Student: The target is UPF0147 protein GXO28_07170 from Methanopyri: MTDYSQIFEQCRQLLDERIIQDDQIPRNVRRAAKKAIEILEDEGQSPGVRASTAISTLEEVVNDQNTPEYARPVLLQVIAALEQVRDEV

The starting binder is a nanobody, numbered sequentially along its chain: QVQLVESGGGLVQAGGSLRLSCAASGRTSSLLAMGWFRQAQGKEREFVATILWLLNISYYTNSVKGRFTISRDDATNTVYLQMNSLKPEDTAIYYCAAAEDLGGYRLYDPEAYEYWGQGTQVTVSS

The two are predicted to dock like this:
């Protein structure tokens, strides 16, 4: 089976490095990325619930008019990886 | 907007190896995933392997796991499929595919992919 812990950590690193640490990205997008990381780190929930909830959080901002075009591929990568985790559980 | 060109197909004996490549050109800066599907005569296209570009995470169909390896080269926007321990049932036309947005489809679903190459024939003789 997929090692969901490694996938979640890779997603966290990408979100931190490419979204959260970039001050040119609007606060609502950076806040959504932070919330997604918190959701993924909540070990009190199953991996499928964590993935599904984080996906929903990121989807709120991926098509937002103010989300920079260069940020969208980052968000979509994380969503795609989390969808695979969600679908396995 | 994105063109995909496959190469590397051919005829090989069972147990042999082939390496496919797929070069992407055009507006490639927002590609999400690139991968491979195959279609044997009389069958539907089936998922083989895909790679998420930025995360560098690879996914494989079960029948090729451990035998095939997908990899990418950022500098040339090229994806490779190294196929080892080939079997006659691997015989098919192999298509490169790419997506910018999965559109709610799964990575193994051909409908997730917006761009397709013309295919390269792989024939594995017994």
């Amino acid at each position: 089976m997929t090692d969901y812990s490694q996938i979640f950590e890779q997603c966290r690193q990408l979100l931190d490095e490419r979204i959260i640490q970039d001050d040119q990205i609007p606060r609502n997008v950076r806040r959504a990325a932070k919330k997604a990381i918190e959701i993924l780190e909540d070990e009190g929930q199953s991996p499928g619930v964590r993935a599904s909830t984080a996906i929903s959080t990121l989807e709120e901002v991926v098509n937002d008019q103010n989300t920079p075009e260069y940020a969208r591929p980052v968000l979509l990568q994380v969503i795609a990886a989390l969808e695979q985790v969600r679908d396995e559980v | 907007q994105v063109q995909l060109v496959e190469s590397g197909g051919g005829l090989v004996q069972a147990g042999g190896s082939l390496r496919l490549s797929c070069a992407a050109s055009g507006r490639t800066s927002s590609l999400l995933a690139m991968g491979w599907f195959r279609q044997a005569q009389g069958k539907e296209r089936e998922f083989v392997a895909t790679i998420l570009w930025l995360l560098n995470i690879s996914y494989y169909t079960n029948s090729v796991k451990g035998r095939f390896t997908i990899s990418r080269d950022d500098a040339t926007n090229t994806v490779y499929l190294q196929m080892n321990s080939l079997k006659p049932e691997d015989t098919a036309i192999y298509y490169c595919a790419a997506a910018e947005d999965l559109g709610g489809y799964r990575l193994y679903d051909p409908e997730a992919y917006e761009y397709w190459g013309q295919g390269t024939q792989v024939t594995v003789s017994s």

Tutor: Every structure and outcome here is a computed prediction, not a measurement.

Student: In the first trial, how does the binder fare with tryptophan in place of Leu52 and phenylalanine in place of Tyr59, both in CDR2?

Tutor: Predicted binding is impaired. Trp52 keeps leucine's contacts with target Ala80 and Ala81 and adds Gln84, while the ring at binder position 59 leaves Gln84 for target Ile7. The binder shifts and loses its salt bridge to target Arg72. Neither mutation can be blamed alone. The starting design remains the template, the best so far, which only an improvement replaces.

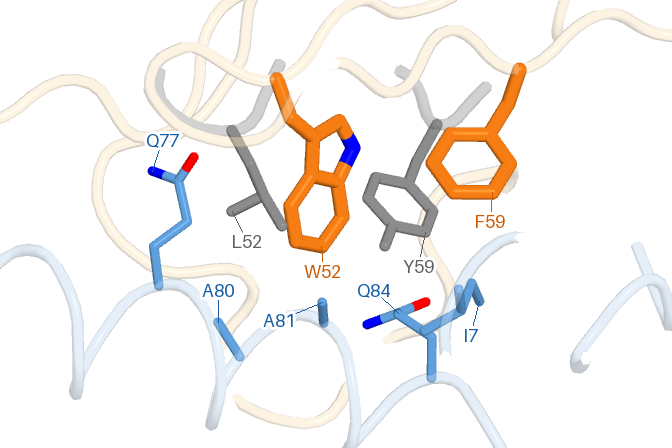
Tryptophan in place of Leu52 and phenylalanine in place of Tyr59, with old side chains gray, new ones orange, and target Ile7, Ala80, Ala81 and Gln84 blue. Here and below, any dashes link polar atoms that lie close in one sampled model; the text goes by what most predictions agree on, which may be fewer bonds.

Student: Would glutamine in place of Leu52 compromise the binder's hold?

Tutor: Yes, the modelled hold loosens. Glutamine hydrogen-bonds to target Gln77 but gives up Ala80, suggesting that this alanine patch prefers nonpolar packing.

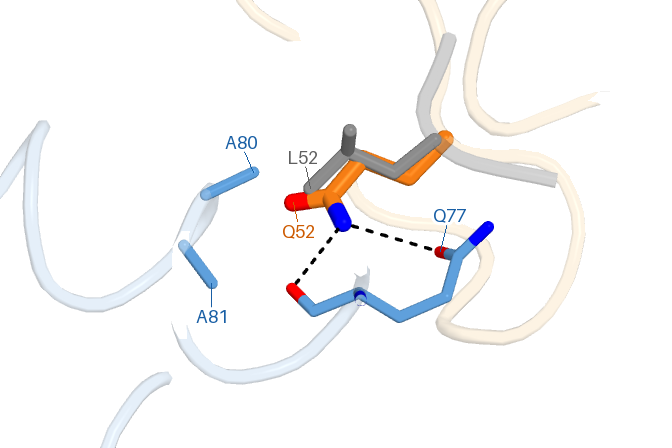
Glutamine in place of Leu52, beside target Gln77, Ala80 and Ala81.

Student: Does binding rise with valine in place of Leu54, in CDR2?

Tutor: No, it is predicted to fall sharply. Valine still meets target Leu14 and Gln77 but loses Pro73 and Val74, probably because it is too short. Backbone hydrogen bonds from binder positions 53 and 54 to Gln77 also disappear.

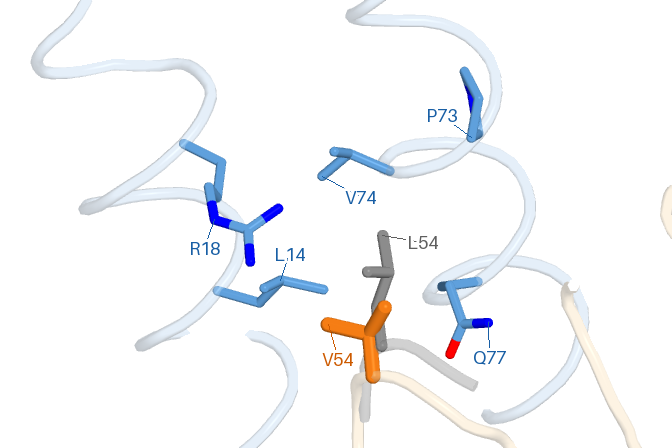
Valine in place of Leu54, near target Leu14, Pro73, Val74 and Gln77.

Student: Does the binder attach better with glutamate in place of Asp101, in CDR3?

Tutor: No, it is expected to attach about as before. Either acid forms the salt bridge with target Arg72, and losing contact with target Leu76 seems to cost little. Aspartate stays.

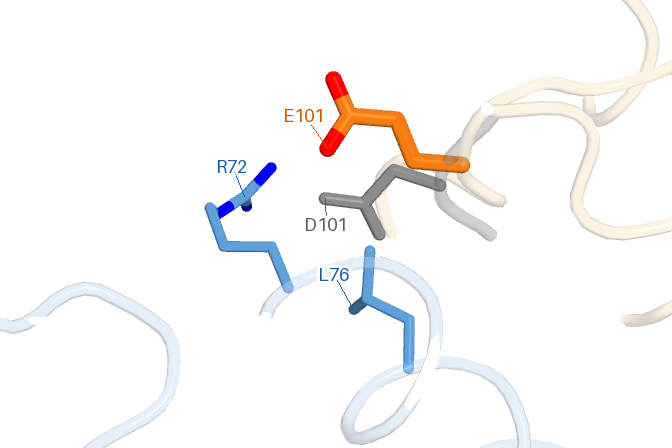
Glutamate in place of Asp101, with target Arg72 and Leu76.

Student: Does alanine in place of Ser30, in CDR1, bring stronger binding?

Tutor: No, computed binding matches the template. Both residues only graze target Pro73, so the hydroxyl appears to contribute little.

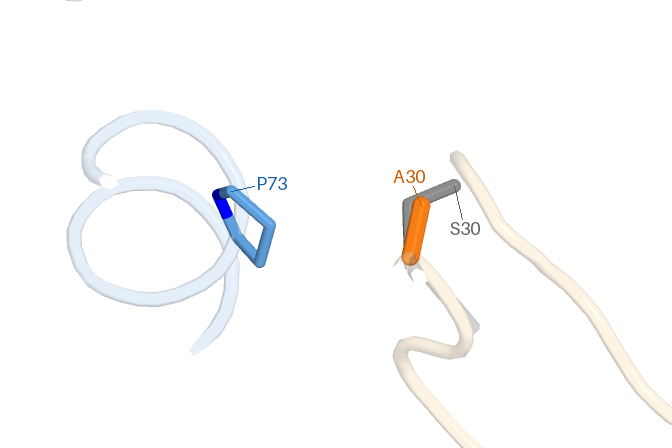
Alanine in place of Ser30, near target Pro73.

Student: True or false: methionine in place of Leu54 boosts affinity.

Tutor: True, predicted affinity goes up, and Met54 enters the template. It retains packing against target Pro73, Val74 and Gln77 and the backbone hydrogen bond to Gln77, while losing Leu14. These contacts don't explain the gain, though a flexible, unbranched chain may fit more comfortably.

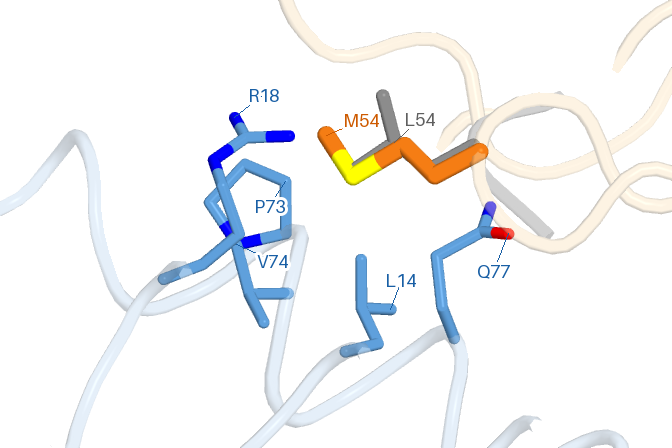
Methionine in place of Leu54, among target Leu14, Pro73, Val74 and Gln77.

Student: What comes of asparagine in place of Leu32, in CDR1, with aspartate in place of Leu55, in CDR2?

Tutor: Predicted binding is severely impaired, and the binder cannot be placed reliably. In the template, Leu32 covers target Leu76, Gln77 and Ala80, while Leu55 lies against target Gln10, Cys11, Leu14 and Gln77. Burying polar groups there is probably costly, but the two effects cannot be separated.

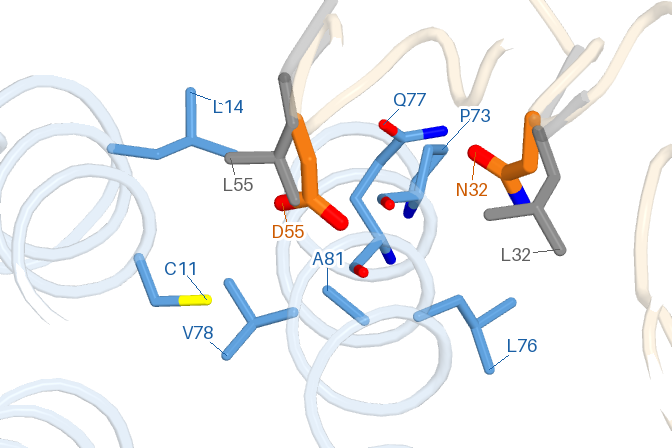
Asparagine in place of Leu32 and aspartate in place of Leu55, laid onto the earlier pose beside target Cys11, Leu14, Leu76 and Gln77.

Student: Is histidine in place of Tyr59 likely to weaken the hold?

Tutor: Yes, a weaker hold is predicted. Both rings rest on target Gln84, so the contacts leave the reason open; the smaller, more polar ring may cover it less well.

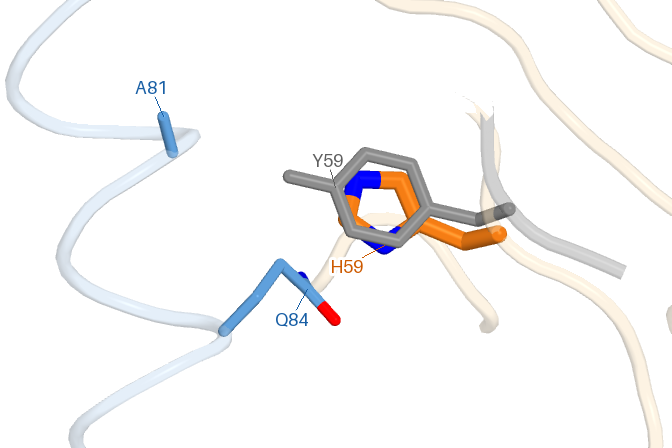
Histidine in place of Tyr59, beside target Ala81 and Gln84.

Student: Does binding rise with tyrosine in place of Ser29, in CDR1?

Tutor: No, modelled binding stays flat. Serine has no lasting contact, and tyrosine merely brushes target Glu69, apparently too lightly to matter. The template is unchanged.

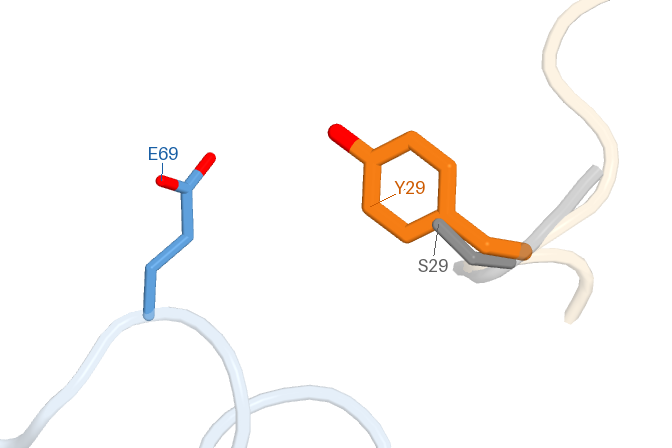
Tyrosine in place of Ser29, near target Glu69.

Student: Does the binder attach better with tyrosine in place of Ser29 plus glycine in place of Ser30?

Tutor: Yes, it is predicted to attach better, and both are kept. Tyr29 now packs against target Tyr70 and Pro73 and hydrogen-bonds to the Tyr70 backbone. Gly30, like serine, hardly meets Pro73. Since tyrosine alone makes no difference, glycine may give the loop the freedom to seat the ring.

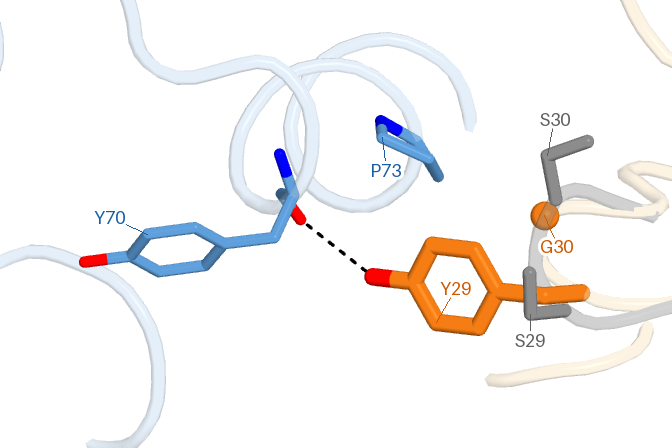
Tyrosine in place of Ser29 and glycine in place of Ser30, with target Tyr70 and Pro73.

Student: Does valine in place of Ile57, in CDR2, strengthen binding?

Tutor: No, computed binding weakens greatly. Isoleucine spans target Ile7 and Gln10, whereas valine reaches only Ile7, so the extra carbon seems to fill useful space. Binder Asp101 also comes away from target Leu76.

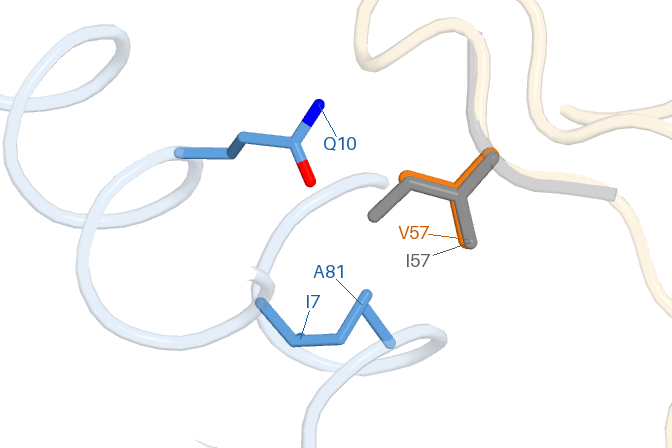
Valine in place of Ile57, beside target Ile7 and Gln10.

Student: True or false: restoring leucine in place of Met54 boosts affinity.

Tutor: False; predicted affinity goes down. Leucine holds on to target Val74 and Gln77 but here misses Pro73. Methionine is thus preferred with either version of CDR1.

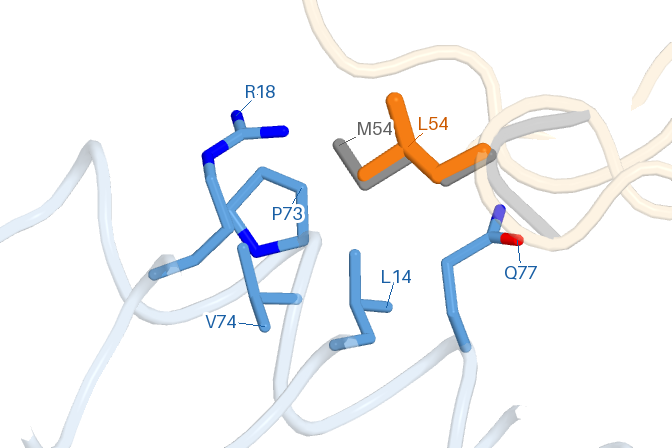
Leucine in place of Met54, near target Pro73, Val74 and Gln77.

Student: How would you characterise aspartate in place of Leu32?

Tutor: Modelled binding is heavily impaired. The backbone hydrogen bond to target Gln77 survives, but packing against Leu76, Gln77 and Ala80 is gone, and binder Tyr29 loses target Tyr70. A short, charged side chain seems ill suited to this largely nonpolar patch.

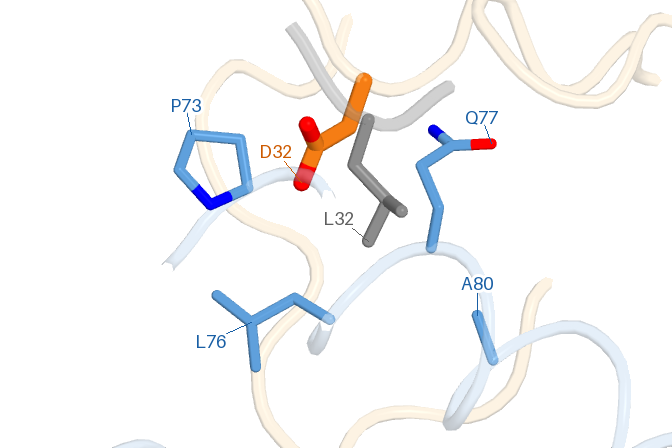
Aspartate in place of Leu32, with target Leu76, Gln77 and Ala80.

Student: Would isoleucine in place of Leu32 compromise the hold?

Tutor: Unlikely; the predicted hold stays about the same, and leucine remains. Isoleucine still covers target Leu76 and Gln77, trading Ala80 for Pro73. Its backbone bond to Gln77 goes, as does binder Tyr29's grip on target Tyr70, but binder Trp53 gains a backbone bond to Gln77. Nonpolar character seems to matter more here than exact shape.

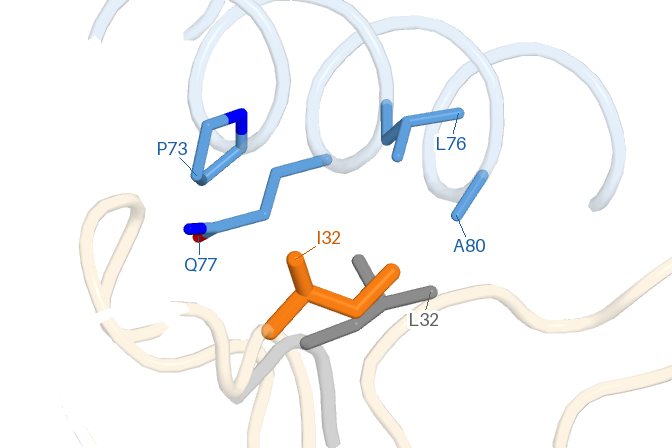
Isoleucine in place of Leu32, among target Pro73, Leu76, Gln77 and Ala80.

Student: Does binding rise with phenylalanine in place of Leu55?

Tutor: No, it is expected to fall steeply. The ring keeps leucine's packing partners and adds target Val78 and Ala81, but the backbone hydrogen bonds to target Gln10 and Gln77 vanish. The binder shifts, with its Tyr29 and Tyr59 leaving target Tyr70 and Gln84. The added bulk probably pushes it out of position.

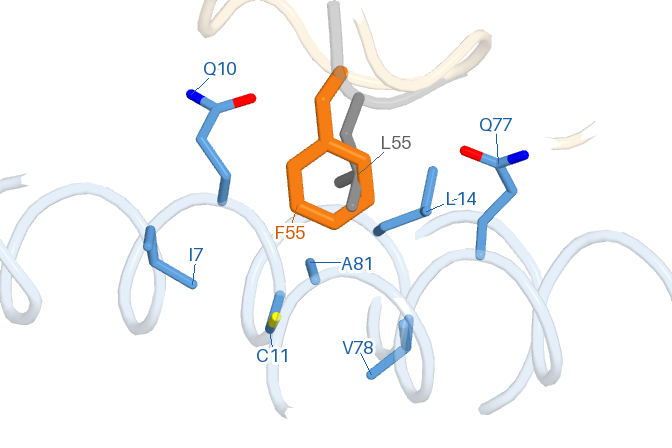
Phenylalanine in place of Leu55, among target Gln10, Cys11, Leu14, Gln77, Val78 and Ala81.

Student: Is attachment better with leucine in place of Trp53 and asparagine in place of Tyr59, both in CDR2?

Tutor: No, predicted attachment is poorer. Either residue at 53 only skims target Gln77, while Asn59 loses most of tyrosine's contact with target Gln84. Contacts with target Tyr70 and Cys11 also go. That fits a preference for tyrosine at 59, though either mutation could be responsible.

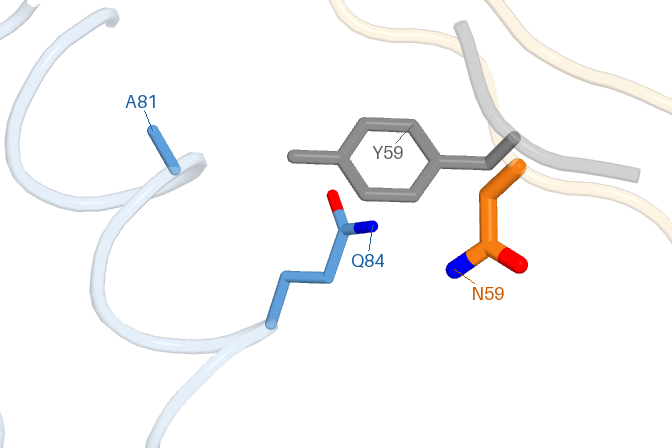
Asparagine in place of Tyr59, beside target Ala81 and Gln84.

Student: Does asparagine in place of Ala99, in CDR3, give stronger binding than the template?

Tutor: Yes, stronger binding is predicted, and the mutation is kept. Neither residue makes a stable contact with the target, and binder Leu32 and Asp101 both lose target Leu76, so the contacts don't explain the gain.

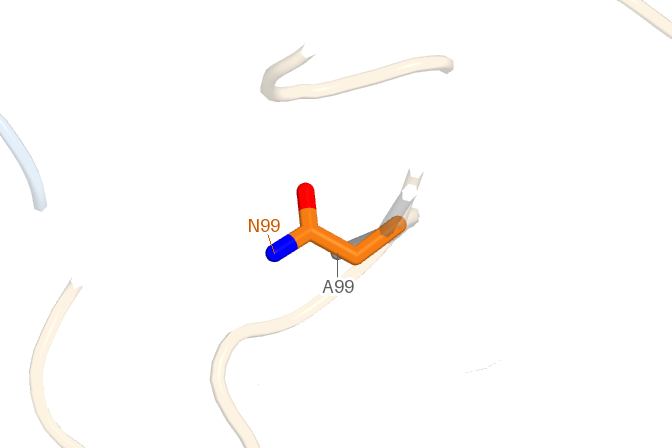
Asparagine in place of Ala99, with no target residue near enough to show.

Student: Which design is best overall?

Tutor: The one carrying Tyr29, Gly30, Met54 and Asn99, which has a confidently modelled interface and is predicted to bind far better than the start: QVQLVESGGGLVQAGGSLRLSCAASGRTYGLLAMGWFRQAQGKEREFVATILWMLNISYYTNSVKGRFTISRDDATNTVYLQMNSLKPEDTAIYYCAANEDLGGYRLYDPEAYEYWGQGTQVTVSS

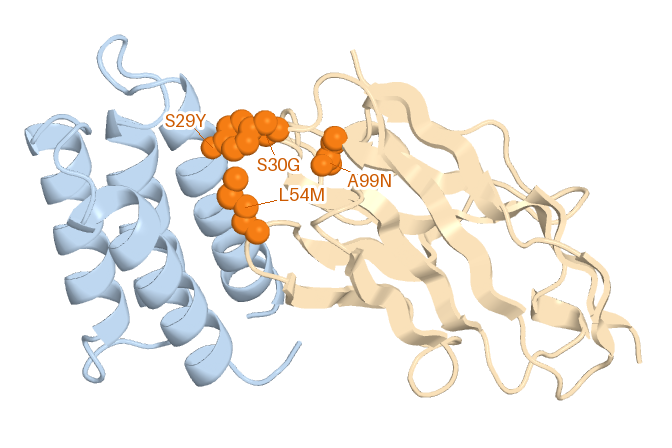
The final complex, with the target pale blue, the binder pale orange and the mutated side chains as orange spheres.

Student: What does this target want from a binder?

Tutor: The predictions favor closely fitted nonpolar side chains against its helices, with backbone hydrogen bonds from binder positions 32, 54 and 55 to target Gln77. In the binder, that means leucine at 52 and 55, methionine at 54, isoleucine at 57, and leucine or isoleucine at 32.

Around that core, they favor binder Tyr59 against target Gln84, and binder Tyr29, accompanied by Gly30, against target Tyr70. Binder Asn99 helps for unclear reasons. Binder Arg106 pairs with target Asp87 and binder Leu107 meets target Gln84, though neither is tested by mutation.

They argue against shortening 54 or 57 to valine, enlarging 55 to phenylalanine, using histidine at 59, or bringing polar groups into the core, as with aspartate at 32 or glutamine at 52.